# Fitting a minibinder to the loops of a cupin protein

A site made mostly of loops poses a mixed chemical problem. Its greasy side chains need cover from water, while its exposed backbone and polar groups need hydrogen-bond partners once that water is gone. Here the site belongs to an (S)-ureidoglycine aminohydrolase cupin domain-containing protein from Methylobacterium, and the binder has 83 residues.

Target: MALIKQLITSAGPVLAYMGVVPVLRMVPFLRREPPALLDGPLQQTVDFPAAQPPADTYLPAFSTILSGNPAQTATYLYRSADGQFAAGIWTCRIGKFRIDFDRDEFIQILEGVVIVTDAEGGSRTYRAGDAFVTPKGFSGTWDVIEPIKKHFTWYGAAEEGVCSAF

Starting binder: MDEELFRRVVEIGGADRMSLDDVVVYLRLRRELRGRSPEEQAEILREILARSGAPNKTAREFLDMLDALERDFPEQYAEVDAA

The two are predicted to dock like this:
């Protein structure tokens, strides 16, 4: 940023015709203030620990369970201030259930095996080391064949009254 | 059957997930059913399913789920007698 401002200042009147200042105000990126550099304490990285911290266990609604008892845990390690981004650890025991995703979610499988089937019947099997995205609006089934541990991150606002898997 | 228990079970069936406390409530239901005939058990379970809006589930599937919860959640099963 400082280097760019220096170049603009050095270019003088030529950049004035291109309306650098007015164009900057009209371009969404240039109209956005950078995050406040000194609003408070500097932000720090957030670790994903090797062992999941203690977490409450829950099950999906019985109406969505197709087989087994897919008991789950979720640990949220980070949530953005506006609540639209989160990251954490999720586990699931053996079982099959219907699931809807109301946010875009990136998933990295660390342990286990899951068969993910979409609403059109297309299936993919994911296992340790695999990664995928469930786009917002994904509807289908997860068939957990071996107990899952995943790292996840999602982005977006959930629709009111719609429960996501996480 | 206890009206409070029945109302709690129907409420859980309408929720988007079940906590471990909800599992204890389901296990109390399982205990209540043991004293009844298979036909009475099925009638109670069908009524719960209808009120919870789970038309895709049968009384057999519900009973099988309750039996699996008893097997898979021994700590919660132990809490049934404490409540």
């Amino acid at each position: 940023m400082a280097l760019i401002k220096q170049l603009i200042t050095s270019a003088g009147p030529v950049l004035a015709y291109m309306g650098v200042v007015p164009v900057l105000r009209m371009v969404p990126f240039l109209r956005r203030e950078p995050p406040a550099l000194l609003d408070g304490p500097l932000q720090q990285t957030v670790d994903f620990p090797a062992a999941q911290p203690p977490a409450d266990t829950y099950l999906p609604a019985f109406s969505t369970i197709l087989s087994g008892n897919p008991a789950q845990t979720a640990t949220y390690l980070y949530r953005s201030a506006d609540g639209q981004f989160a990251a954490g650890i999720w586990t699931c025991r053996i079982g099959k259930f219907r699931i809807d995703f109301d946010r875009d979610e990136f998933i990295q499988i660390l342990e286990g095996v899951v068969i993910v089937t979409d609403a059109e019947g297309g299936s993919r099997t994911y296992r340790a080391g695999d990664a995928f995205v469930t786009p917002k609006g994904f509807s289908g089934t997860w068939d957990v064949i071996e107990p899952i541990k995943k790292h996840f991150t999602w982005y977006g606002a959930a629709e009111e009254g719609v429960c996501s898997a996480f | 059957m206890d009206e409070e228990l029945f109302r709690r079970v129907v409420e859980i069936g309408g929720a988007d997930r079940m906590s471990l406390d909800d599992v204890v409530v389901y296990l109390r239901l399982r205990r209540e059913l043991r004293g009844r005939s298979p036909e009475e058990q099925a009638e109670i379970l069908r009524e719960i399913l209808a009120r919870s809006g789970a038309p895709n589930k049968t009384a057999r599937e519900f009973l099988d789920m309750l039996d699996a919860l008893e097997r898979d959640f021994p700590e919660q099963y132990a809490e049934v007698d404490a409540a």

All structures, and all verdicts on whether a change helps, harms or spares binding, come from computation rather than measurement. Each mutant is built from and compared with the working design, the best so far. Target residues are always marked as such, and all others are the binder's.

## R17->I/A68->M

Q: What happens when a loop arginine becomes isoleucine and a helix 4 alanine becomes methionine?

A: Predicted binding is improved, and this becomes the working design. I17 keeps the arginine's contact with target Y58 and adds target M18. M68 rests against target N69, where alanine made a backbone hydrogen bond. Added nonpolar contact may help, but neither change can be credited alone.

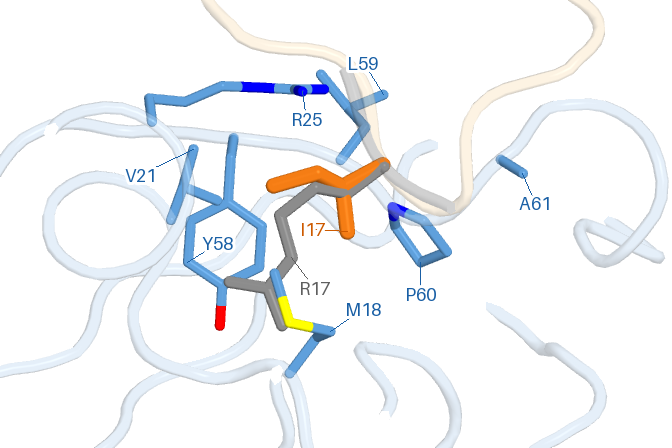
R17->I near target M18 and Y58, with the old side chain gray, the new one orange and target residues blue. These views use one predicted model apiece and draw its polar contacts as dashes; the text follows the consensus of the predictions, so the two can differ.

## M68->N/D72->T

Q: How do asparagine and threonine fare on helix 4?

A: The mutant scores far below the working design. T72 retains the hydrogen bond to target N69, but N68 only grazes target G68 and N69. The binder shifts, and F73 also loses target N69. Poorer coverage of that target loop may be the cost.

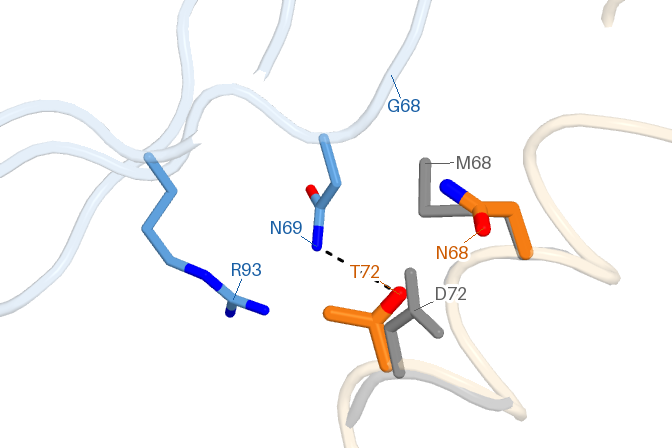
M68->N/D72->T beside target G68 and N69.

## F62->W

Q: Does a larger aromatic ring on helix 4 make a difference?

A: Predicted binding is essentially unchanged, so phenylalanine stays. Either ring lies against target F62, and a shift in the binder's position may accommodate the extra bulk.

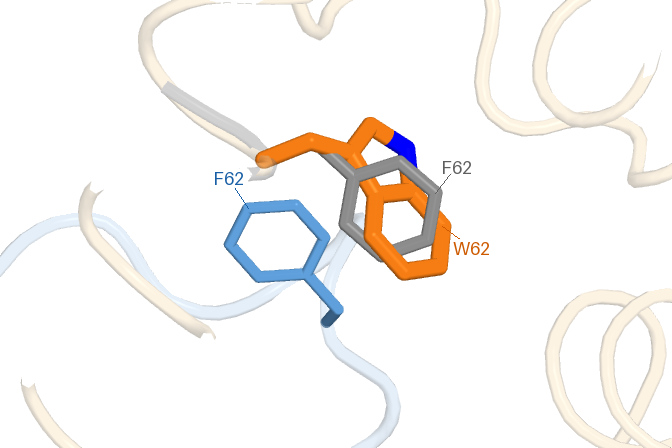
Binder F62->W beside target F62.

## M18->I

Q: What if a flexible loop methionine becomes branched isoleucine?

A: The predicted effect is positive, and I18 is kept. It preserves the backbone hydrogen bond to target L59 and the contacts with target L59 and F62, while adding target A61. The stiffer side chain probably fits this nonpolar patch more closely.

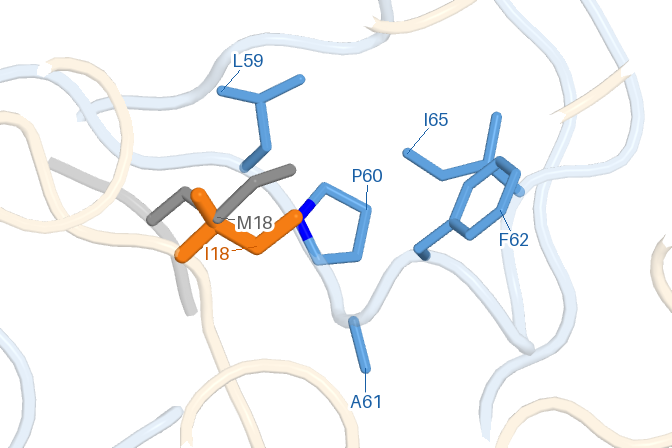
M18->I among target L59, A61 and F62.

## A15->L/E61->L

Q: What comes of placing leucines in the loop and on helix 4?

A: By the model, the mutant is far less likely to bind, and it is dropped. A15 only brushes target A61, as E61 does target F62. With both leucines, the binder cannot be placed reliably, so contacts cannot explain the loss.

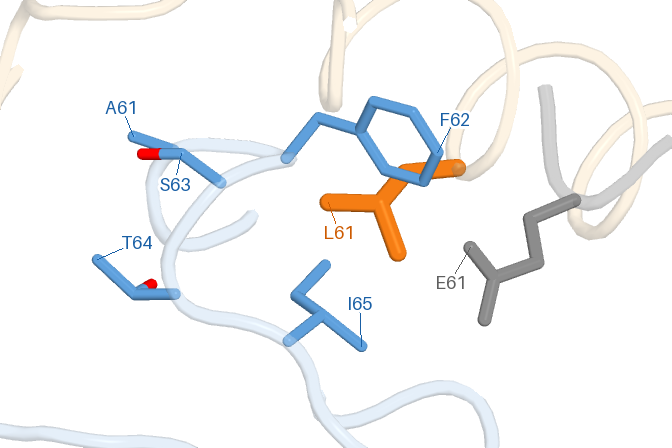
E61->L, overlaid on the working design's pose, near target F62 and S63.

## K57->R

Q: Can one positive loop residue stand in for another?

A: Predicted binding is reduced, so lysine stays. K57 lies against target F62 and S63 and hydrogen-bonds to the backbone of target I65. Arginine keeps that bond and adds one to the backbone of target F62, but the binder shifts, and both R57 and N56 lose their hold on target S63. The broader charged group seems to disturb more than it adds.

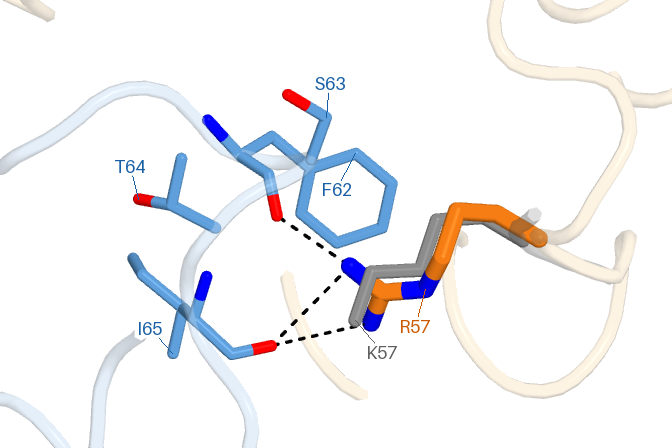
K57->R beside target F62, S63 and I65.

## I17->R/F62->M

Q: What if the loop regains its arginine while helix 4 trades a ring for methionine?

A: This scores below the working design and is set aside. R17 meets target Y58 as isoleucine does, but M62 has no lasting contact, and M68 slides from target N69 to target G68. Losing the ring against target F62 is a plausible cause, though the two changes are not separated.

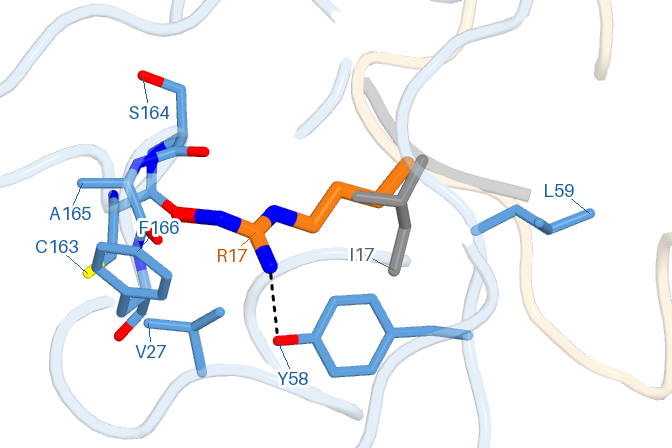
I17->R near target Y58 and F166.

## D16->M/I17->M

Q: How do neighboring methionines fare in the loop?

A: The predicted effect is strongly negative, and neither is kept. M16 preserves the backbone bond to target A61 and reaches target M26 and C163, while M17 extends from target Y58 to target L59 and P60. However, the binder shifts and I18 loses target F62, a contact that may outweigh the new ones.

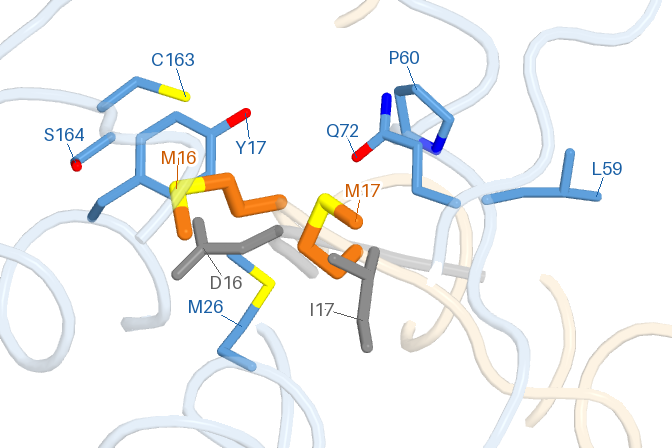
D16->M/I17->M near target M26, P60 and C163.

## A15->S/I17->K

Q: What does making this loop more polar do?

A: Binding becomes less likely, by the model, and the working design stands. S15 skims target A61 as alanine does, and K17 still meets target Y58. M68 trades target N69 for target G68, but contacts at the changed positions offer no explanation.

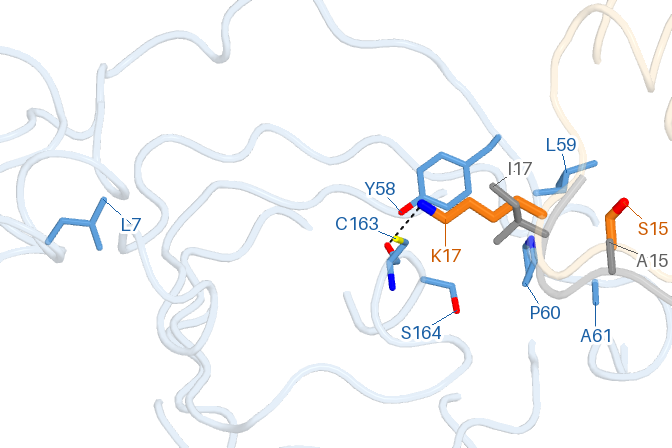
A15->S/I17->K near target Y58 and A61.

## I18->M/F73->Y

Q: Suppose methionine returns to position 18 and the loop ring at 73 gains a hydroxyl?

A: The mutant scores about level with the working design and is not adopted. M18 gives up target A61. Y73 keeps the ring's contact with target L59, and also touches and hydrogen-bonds to target N69. Since isoleucine alone outscores methionine at 18, tyrosine may be offsetting a loss.

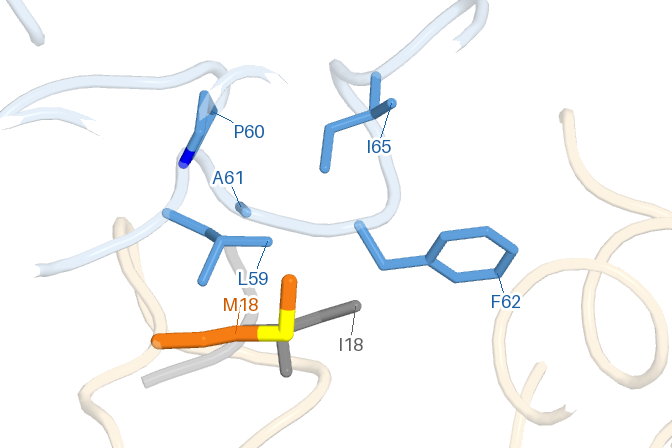
I18->M among target L59, A61 and F62.

## I17->R/F73->Y

Q: And if that tyrosine comes with arginine at 17 instead?

A: Predicted binding is improved, and both changes carry forward. Y73 again bridges target L59 and N69, now with I18 in place. R17 keeps target Y58 and adds a hydrogen bond to the backbone of target F166. Tyrosine plausibly suits a spot where a greasy side chain adjoins an amide, although arginine may contribute.

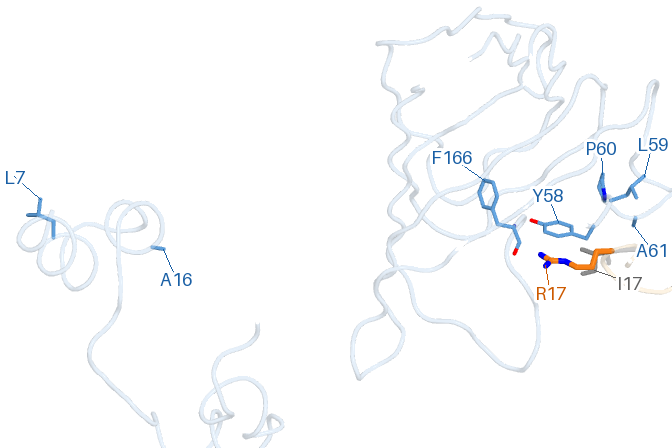
I17->R near target Y58, L59 and F166.

## M65->F/Y77->K

Q: What follows from adding a ring to helix 4 and swapping one for lysine on helix 5?

A: The mutant scores above the working design and replaces it. F65 takes over methionine's contact with target F62, while position 77 stays clear of the target either way. Ring-to-ring contact is a reasonable explanation, but an indirect effect of K77 remains possible.

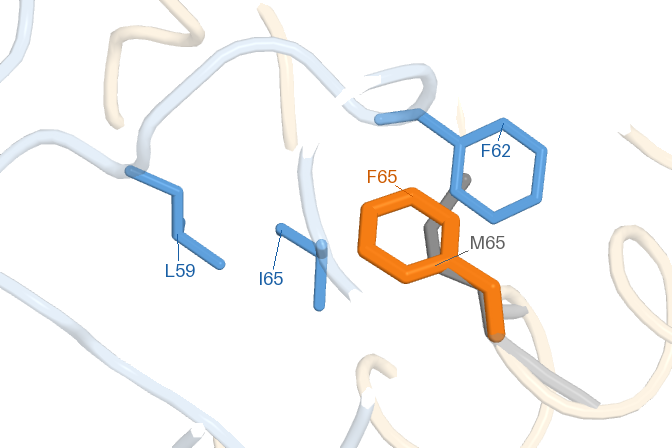
M65->F near target L59, F62 and I65.

## I18->V/F62->W

Q: How does a smaller loop residue combine with a larger helix 4 ring?

A: Predicted binding is sharply reduced, and the pair is discarded. V18 keeps its backbone bond but loses side-chain contact with target L59 and A61. W62 still meets target F62, which gains Y26 and a hydrogen bond from K57. However, L49 and K57 no longer lie against that target residue, and K57 leaves target S63. Because W62 alone is tolerated, valine or the combination is the likelier cause.

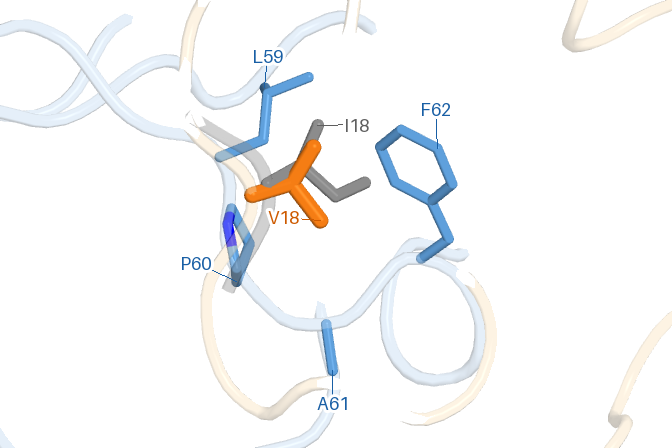
I18->V beside target L59, A61 and F62.

## D72->Y

Q: What if a helix 4 aspartate becomes tyrosine?

A: The mutant scores far below the working design, so D72 stays. Aspartate hydrogen-bonds to target N69, whereas tyrosine leaves the model without a dependable arrangement. The ring may be too bulky for a place that a short polar group fits.

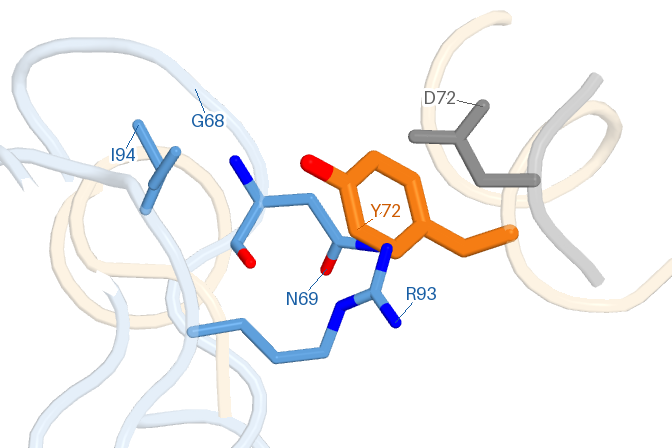
D72->Y, overlaid on the working design's pose, near target G68 and N69.

## R17->H/Y73->T

Q: How do histidine and threonine serve at these loop positions?

A: The predicted effect is strongly negative, and both are rejected. The changes remove the side chains that meet target Y58, L59 and N69, and no trustworthy complex emerges. Threonine may be too short to span tyrosine's partners, but histidine's share is unknown.

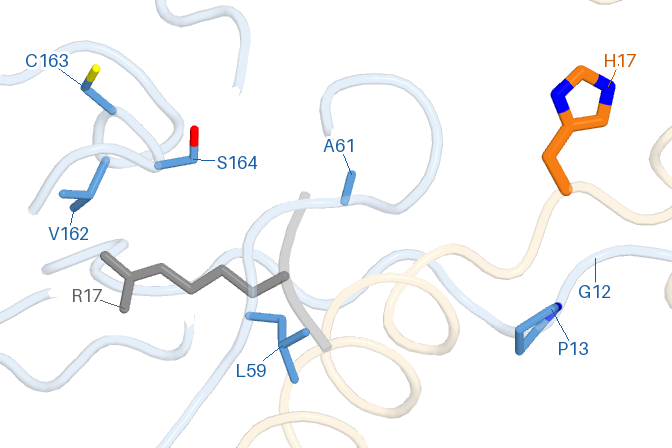
R17->H, overlaid on the working design's pose, near target L59 and A61.

## G14->R

Q: Does replacing a helix 1 glycine with arginine matter?

A: Predicted binding is about the same, and glycine remains. Neither residue engages the target consistently, which probably explains the indifference.

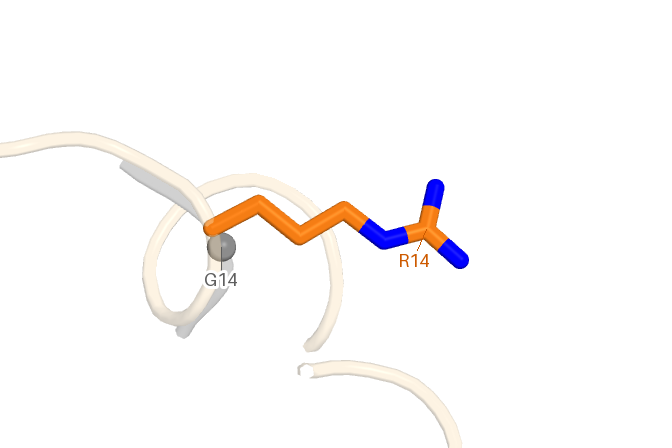
G14->R, with no target residue near enough to draw.

## E47->F/A54->L

Q: What do large nonpolar residues do on helix 3 and the following loop?

A: The predicted effect is roughly neutral, so neither is adopted. Position 47 stays off the interface. L54 settles against target S63, which alanine hardly reaches, and K57 gains a bond to the backbone of target F62. L49 loses target F62, however, so gains and losses may cancel.

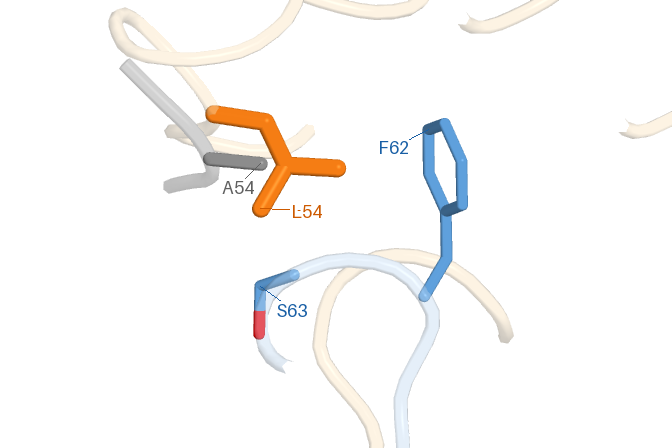
A54->L beside target F62 and S63.

## M18->I/M65->F/A68->M/F73->Y/Y77->K

These net changes make up the best design, reached with the M65->F/Y77->K mutant. It scores far above the start, and its interface is predicted with confidence.

Final binder: MDEELFRRVVEIGGADRISLDDVVVYLRLRRELRGRSPEEQAEILREILARSGAPNKTAREFLDFLDMLERDYPEQKAEVDAA

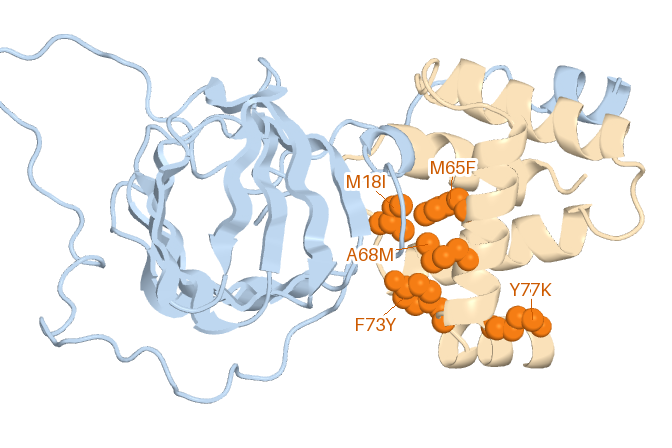
The final complex, with the target pale blue, the binder pale orange and side chains that differ from the start as orange spheres.

## What this target wants

The predictions favor surrounding target F62 with nonpolar side chains: isoleucine at 18, leucine at 49 and aromatic rings at 62 and 65. Beside them, the backbones of D16 and I18 pair with target A61 and L59, while R17 and L20 cover target Y58 and T57. N56 and K57 supply hydrogen bonds to the target backbone. Around target N69, the favored set is methionine at 68, a short polar aspartate at 72 and tyrosine at 73.

The predictions argue against arginine at 57 and tyrosine at 72. From paired changes, they also caution against shrinking 18, 68 or 73, removing the ring at 62, and adding greasy bulk at 15, 16 or 61. Extra contacts bring no predicted gain in the mutants that loosen the cluster around target F62.